The target, an MPN domain-containing protein from Companilactobacillus ginsenosidimutans, had this sequence: MGNAQACKLLAAVELGARKIERESMPKEQISLSQLGKHLIKKIGNSPQEKLVAVYLDNGFHIIKESTIFIGTVDSATVHPRDVLREGLRLSAPQVIICHNHPGGSLSASPEDERFSERLKKCCELVGINLVDHIIVTPHDFLSFKAQDLI

The starting design was an 86-residue minibinder: SPATRIELLEELLRQRGEEFGDAGDELIELLRDLAEDADDEESRPLLYRLLKRIFRVFRRKNGPDGLDYLEDADEDRERARRRRRR

The two are predicted to dock like this:
Amino acid sequence: MGNAQACKLLAAVELGARKIERESMPKEQISLSQLGKHLIKKIGNSPQEKLVAVYLDNGFHIIKESTIFIGTVDSATVHPRDVLREGLRLSAPQVIICHNHPGGSLSASPEDERFSERLKKCCELVGINLVDHIIVTPHDFLSFKAQDLI
Amino acid sequence: SPATRIELLEELLRQRGEEFGDAGDELIELLRDLAEDADDEESRPLLYRLLKRIFRVFRRKNGPDGLDYLEDADEDRERARRRRRR
Repeated sequence: MGNAQACKLLAAVELGARKIERESMPKEQISLSQLGKHLIKKIGNSPQEKLVAVYLDNGFHIIKESTIFIGTVDSATVHPRDVLREGLRLSAPQVIICHNHPGGSLSASPEDERFSERLKKCCELVGINLVDHIIVTPHDFLSFKAQDLI
Repeated sequence: SPATRIELLEELLRQRGEEFGDAGDELIELLRDLAEDADDEESRPLLYRLLKRIFRVFRRKNGPDGLDYLEDADEDRERARRRRRR
């Protein structure tokens, strides 16, 4: 097998990988309304607080949803690096984080806002776009982006 | 070497500590975690990706924009205001 044939094979593998990735993505970009309803179904009724990271490609298609932490979300138990490690593993350019409030409150706590600020700064340093932070309850969701909190 | 790059980057992050605060500390911890497990098949590629991303950001920034998501967020804000009027 000659060098020219090997170069053609490598190029075909590269193009095939890009085509496969594109074809396996959803037809439409995810919208805030669709994502919020989905996340309510996923964790809105959980009796435990959970932090989920939704990793996105540059076209706003979901790459993966990962449960990052289960338990009270605060600076002693949840770390931005946990979100970043998974993002690096996925080579994700963008991320949305989401957590639920089992008590039903839809308002962002000071701890929630501080975590988003820390994570946003960490994301900026590694070239990941933190798109939004979403709080879900059994009935509704709140977007930090929509509330100008991020 | 990767070890030298990690040390230089840690020093850069510390020197700008007031600007980055806890974010710098988080990245230093991640760098150390990945370097400690550098013989691990999964950790070494992540270490190089992390270094590459941080280096690229310090040199130049090119960020894509999610315009469709932002437009939907604005529409959802309007829907939220209308629901409160019921």

The site was mostly helical. One stretch of the target offered P80, L84 and L88 among the positive side chains of R81, R85 and R89. Another offered R118, K121 and a nonpolar patch of C122, L125 and V126. Binder helix 2 spanned both, with E26 and D33 forming salt bridges and A23, L27 and L30 making nonpolar contacts. Helix 3 met the target's L88, R89, L125 and V126, and F20 of helix 1 touched L125. Below, residues numbered 79 or higher are the target's, and lower numbers are the binder's.

Every structure and outcome here came from a structural model, so the effects are plausible predictions that no experiment has checked. Each round was compared with the parent, the best design up to that point.

Round 1, F20Y + L30H + R49G, came out far behind in the prediction. In the parent, F20 touched the target's L125, L30 lay against R81, L84 and R85, and R49 hydrogen-bonded to the backbone of L88 and R89. The variant could not be placed reliably on the target. Two nonpolar contacts had become more polar and a side chain had been removed, and any of these could have contributed.

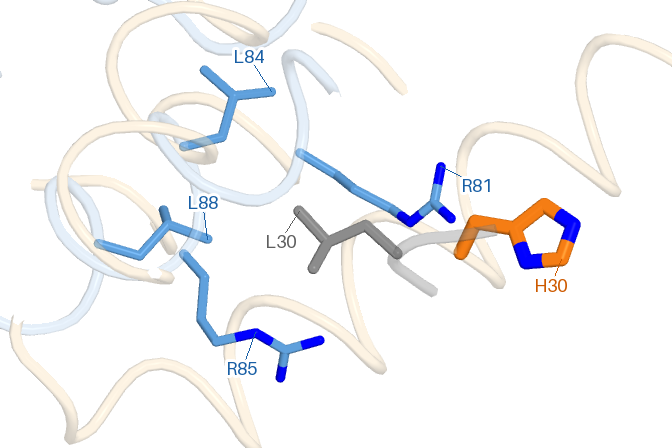
L30H near the target's R81, L84, R85 and L88, with the variant laid onto the parent's pose, the old side chain gray, the new one orange and target residues blue. These views use one predicted model apiece and draw its polar contacts as dashes; some don't hold up in repeat predictions, and the text doesn't count them.

Round 2 tried L8R + E29L, which ranked better and became the parent. Position 8 made no lasting target contact in either form. Position 29 touched the target's R81 both before and after, and the glutamate had formed no salt bridge there. Leucine may have suited the hydrocarbon stem of that arginine better, though the two replacements were not tested separately.

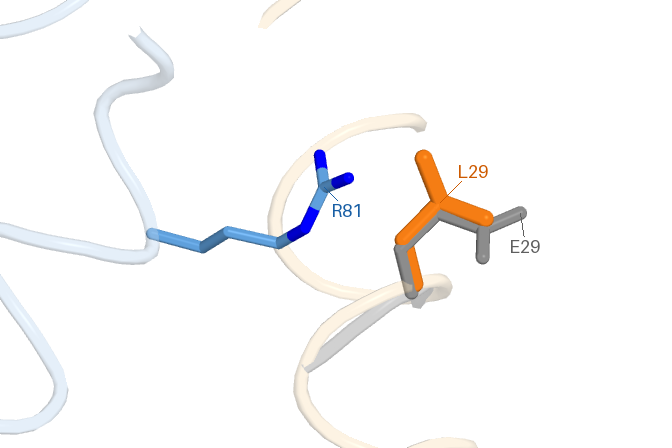
E29L beside the target's R81.

In round 3, L27R + L29R + L30A + L34S was expected to hurt badly, and its binding position was uncertain. The replacements removed leucines from the target's L125 and V126, from R81 and L84, and from the edge of R85. Stripping so much nonpolar surface from helix 2, while adding positive charge near an arginine-rich site, probably left little to hold it.

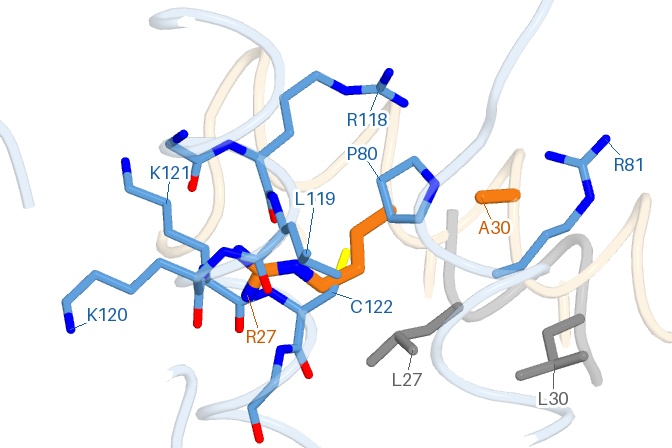
L30A and L27R, laid onto the parent's pose, with target residues including P80, R81, R118, K121 and C122.

Round 4, L30Y + L34I, ranked far worse, again without a dependable pose. L34 had only grazed the target's R85, so suspicion fell mainly on position 30, where a tyrosine ring may have been too bulky for the space among R81, L84 and R85.

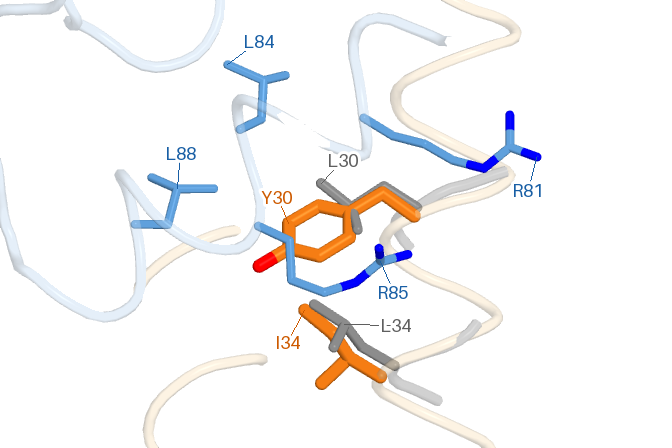
L30Y and L34I with the target's R81, L84, R85 and L88.

E26Q + L46Q, in round 5, came out behind in the prediction. Q26 still touched the target's P80 and C122 and hydrogen-bonded to R81, but a neutral amide could not keep glutamate's salt bridges to R81 and R118. Q46 gave up leucine's contacts with L88 and R89, while L30 lost R81 and V57 lost V126. Both charge pairing and nonpolar contact had thinned.

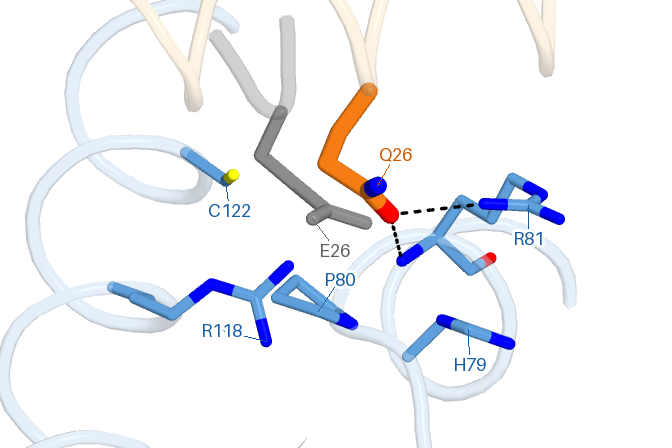
E26Q among the target's H79, P80, R81, R118 and C122.

Round 6 brought T4R + L9I + D25E + L46T, which was expected to help and was carried forward. Only position 46 had steady target contacts, and the compact threonine stayed against L88 and R89, as glutamine had not. R49 gained a hydrogen bond to the target's S91 and R53 gained one to the backbone of G127, although I54 lost touch with V126. Helix 3 may have settled more favorably, but no single replacement could be credited.

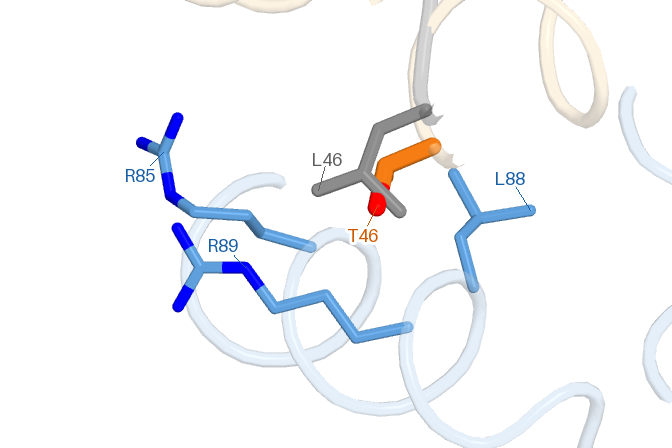
L46T facing the target's R85, L88 and R89.

With L34E + R53W, round 7 ranked far worse. E34 formed salt bridges to the target's R85 and R89, and W53 lay against L125 and V126, but R53's hydrogen bonds to the backbone of V126 and G127 were gone. The binder shifted, gaining a bridge from D22 to R118 while losing R49's backbone hydrogen bonds and V57's contact with V126. The new charge pairs apparently did not make up for the loosening of helix 3.

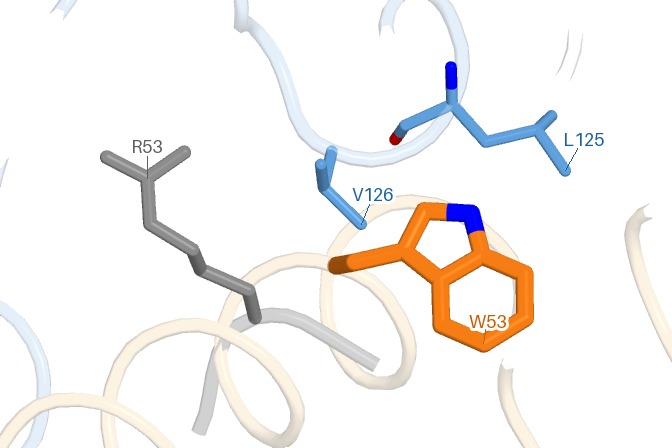
R53W by the target's L125 and V126, with the old binder laid onto the new pose.

Round 8, A23E + L30I, fell far behind in the prediction, and the model found no convincing placement. A23 had fitted against the target's K121 and C122, where glutamate might have been cramped despite the nearby positive charge. Isoleucine kept L30's size and nonpolar character, but it branches closer to the backbone and may have fitted L84 poorly.

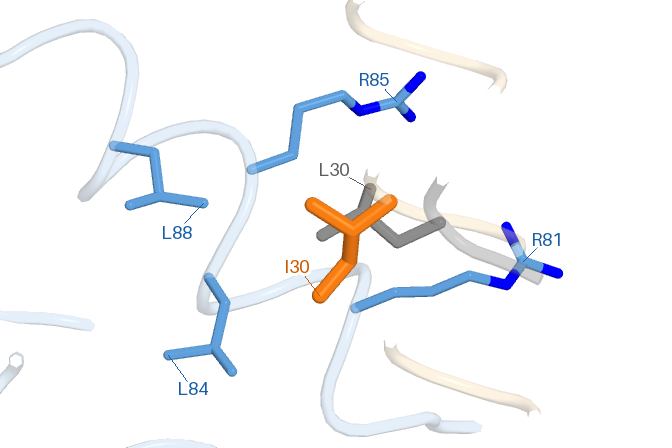
L30I with the target's R81, L84, R85 and L88.

In round 9, R5L + D22E + G24F ranked worse. Position 5 had no steady contact before or after. D22 and G24 had only brushed the target, whereas E22 formed a salt bridge to R118 and F24 rested on L125. These added contacts did not explain the decline.

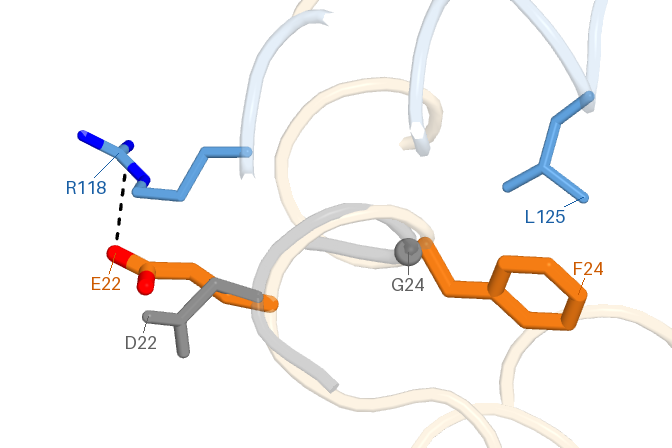
D22E and G24F near the target's R118 and L125.

F20I + E26W, in round 10, was expected to hurt substantially. I20 kept a contact with the target's L125. W26 covered P80, R118 and C122, but lost both salt bridges and the hydrogen bond to the backbone of R81. This suggested that filling the space could not substitute for a carboxylate between two arginines.

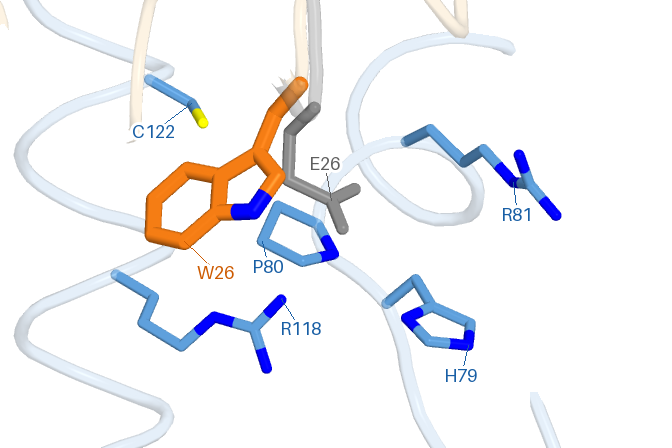
E26W among the target's H79, P80, R81, R118 and C122.

Round 11 paired E26R + R53K and ranked far worse, with no trustworthy pose. R26 put a positive charge where glutamate had bridged the target's R81 and R118, making repulsion likely. K53 kept its charge but lacked the broad guanidinium group with which arginine could bond to the backbone of both V126 and G127.

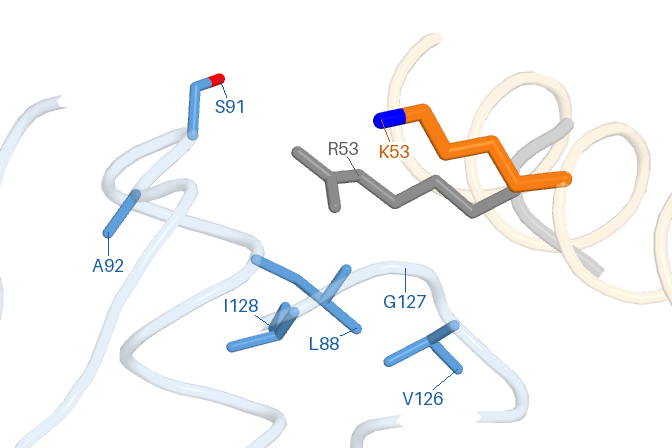
R53K, laid onto the parent's pose, near the target's L88, S91, A92, V126, G127 and I128.

For round 12, E26D + L27V + L30A came out far behind in the prediction, and its placement was unresolved. Each replacement shortened a side chain in the middle of helix 2. Charge and nonpolar character were preserved, so the likely problem was reach, toward the target's R81, L84, L125 and V126.

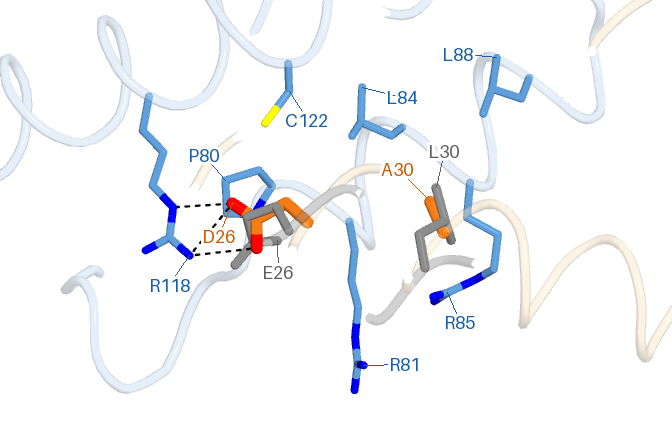
E26D and L30A with the target's P80, R81, L84, R85, L88, R118 and C122.

Round 13, L27M + R53H + K61R, ranked far worse. M27 touched the target's L84 and C122 in place of L125 and V126. H53 kept the contact and backbone hydrogen bond with V126 but not the bond to G127, and R61 lost lysine's faint touch on L125. L30 also left L84, and V57 left V126, so the nonpolar center seemed to fit less well.

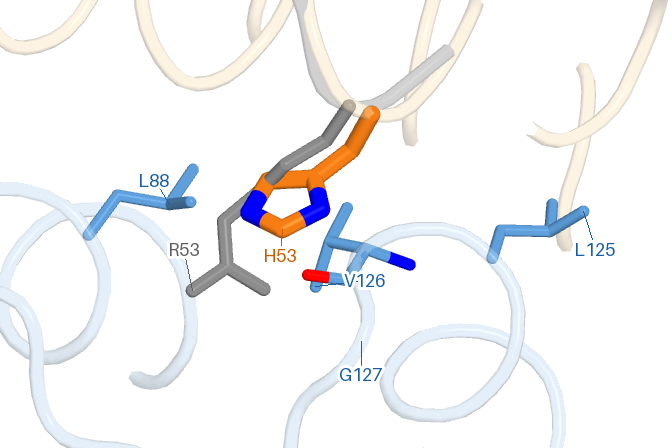
R53H near the target's L88, L125, V126 and G127, with the old binder laid onto the new pose.

In round 14, D22W + E26D was expected to hurt a great deal. W22 found no lasting contact, where aspartate had been just within reach of the target's R118. D26 kept both salt bridges and its contacts with P80 and C122, but lost the hydrogen bond to the backbone of R81, and R53 lost its bond to G127. Glutamate's extra carbon may have mattered as well as its charge.

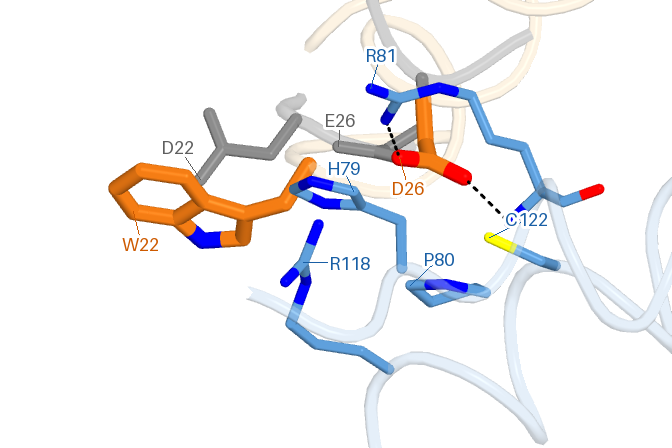
E26D and D22W with the target's H79, P80, R81, R118 and C122, the old binder laid onto the new pose.

F20L + L29V + L30Q ranked far worse in round 15, and the binder could not be positioned with confidence. Smaller side chains replaced those touching the target's L125 and R81, and a polar amide replaced the leucine against L84. Weaker nonpolar packing was a reasonable, though unproven, explanation.

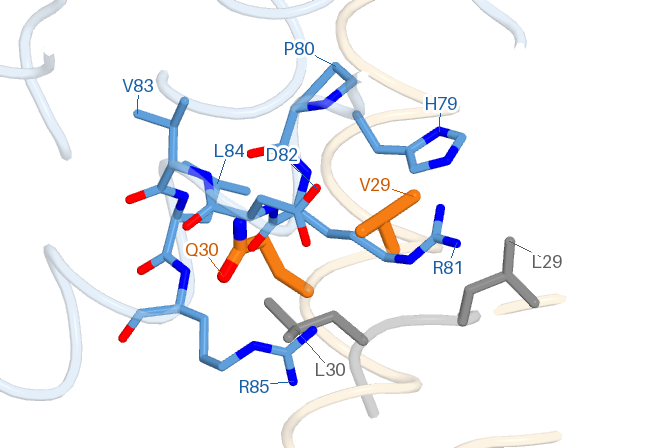
L30Q and L29V, laid onto the parent's pose, beside target residues H79 through R85.

Round 16, Q15S + R49E, came out ahead in the prediction and became the parent. Position 15 had no steady target contact either way. R49 had hydrogen-bonded to the target's S91 and to the backbone of L88 and R89, whereas E49 simply leaned on L88. R53 gained a bond to the backbone of A92. R49's hydrogen bonds were thus dispensable, and a negative charge may have suited this positive surface, although no salt bridge appeared.

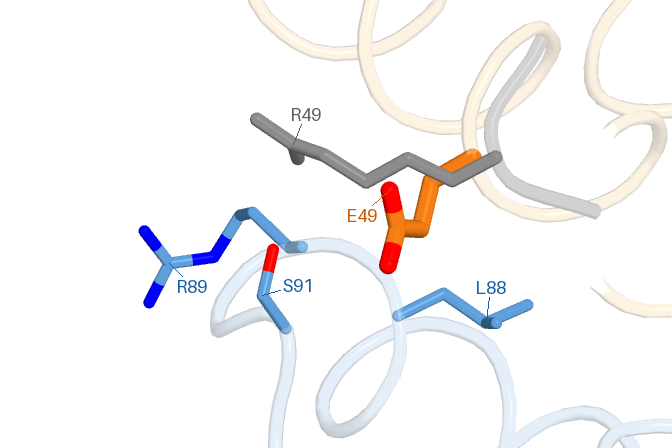
R49E beside the target's L88, R89 and S91.

In round 17, E10L + V57L + G63Y ranked better and was kept. Neither position 10 nor loop position 63 made steady contact with the target. V57 had touched L125 and V126, while L57 touched only L125. New contacts joined A23 to L125, E26 to R81 and T46 to R89, as R53 lost its bonds to A92 and G127. Slightly closer packing may have outweighed those losses, but the responsible replacement was not isolated.

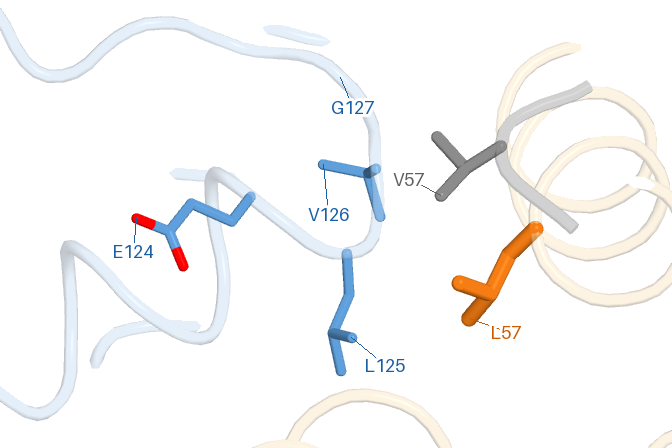
V57L near the target's E124, L125, V126 and G127.

Round 18, L12V + E26D + D37E, fell far behind in the prediction. Position 12 stayed off the interface. D26 kept the target's P80, C122 and R118 but lost every contact with R81, and D22 lost its bridge to R118. New bridges from E37 to R85 and from D33 to R81 did not compensate, which again suggested that aspartate was too short at position 26.

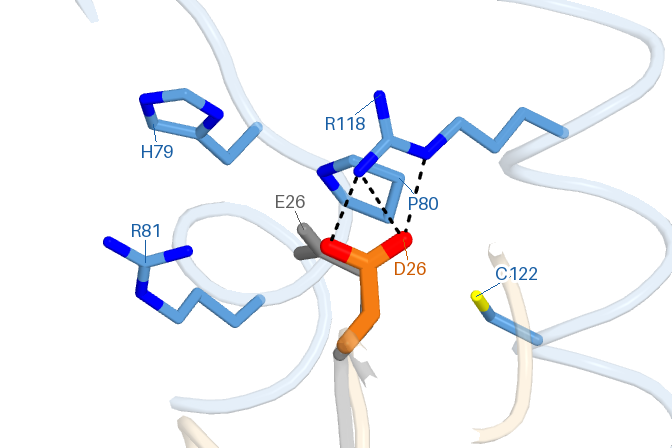
E26D among the target's H79, P80, R81, R118 and C122.

E26Q + L30D + R60W, in round 19, was expected to hurt severely and gave no reliable pose. It neutralized the glutamate between the target's R81 and R118, put a charge against the nonpolar L84, and added bulk where R60 had skimmed E124 and L125. Even with R81 and R85 nearby, position 30 seemed better suited to leucine than to an acid.

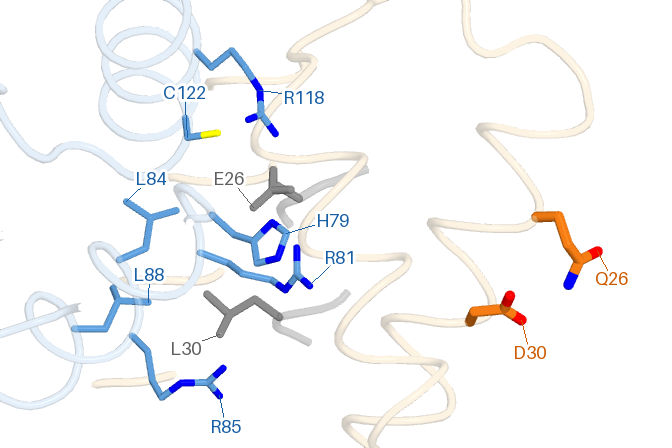
E26Q and L30D, laid onto the parent's pose, with the target's H79, R81, L84, R85, L88, R118 and C122.

The best design overall came from round 17 and combined the replacements of rounds 2, 6, 16 and 17. It ranked far better than the start and had a confidently predicted interface. Its sequence was: SPARRIERILELLRSRGEEFGDAGEELILLLRDLAEDADDEESRPTLYELLKRIFRLFRRKNYPDGLDYLEDADEDRERARRRRRR

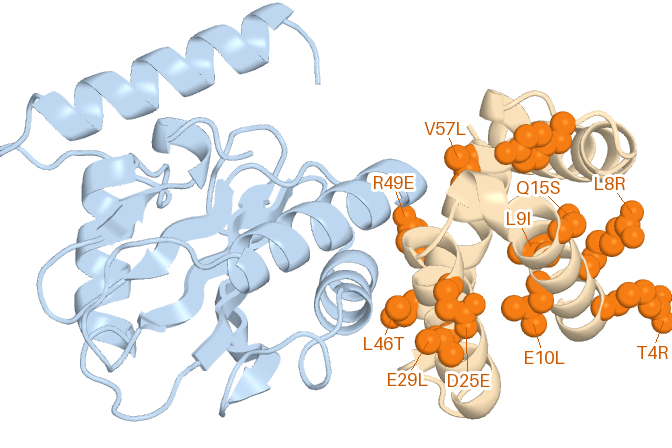
The whole final complex, with the target pale blue, the binder pale orange and side chains that differ from the start as orange spheres.

Against this target, the predictions favored a nonpolar center bordered by acidic side chains. On binder helix 2, they favored glutamate at 26, long enough to bridge the target's R81 and R118 and to bond to R81's backbone. They also favored leucine at 30 against R81, L84 and R85, and leucine at 27 against L125 and V126. On helix 3, they favored arginine at 53, lying across L88 and V126 and bonding to the backbone of V126. Every variant that altered one of these four positions ranked worse, though always with other replacements present.

Around them, the preferred design kept F20 and a small A23 by the target's L125, with D22 and D33 paired to R118 and R85. There was more latitude at the edges, where L29 met R81, T46 and E49 met L88, and L57 met L125. The predictions argued against shortening, enlarging or adding polarity to the central leucines, against removing or reversing the charge at 26, and against trading central contacts for extra salt bridges at the rim.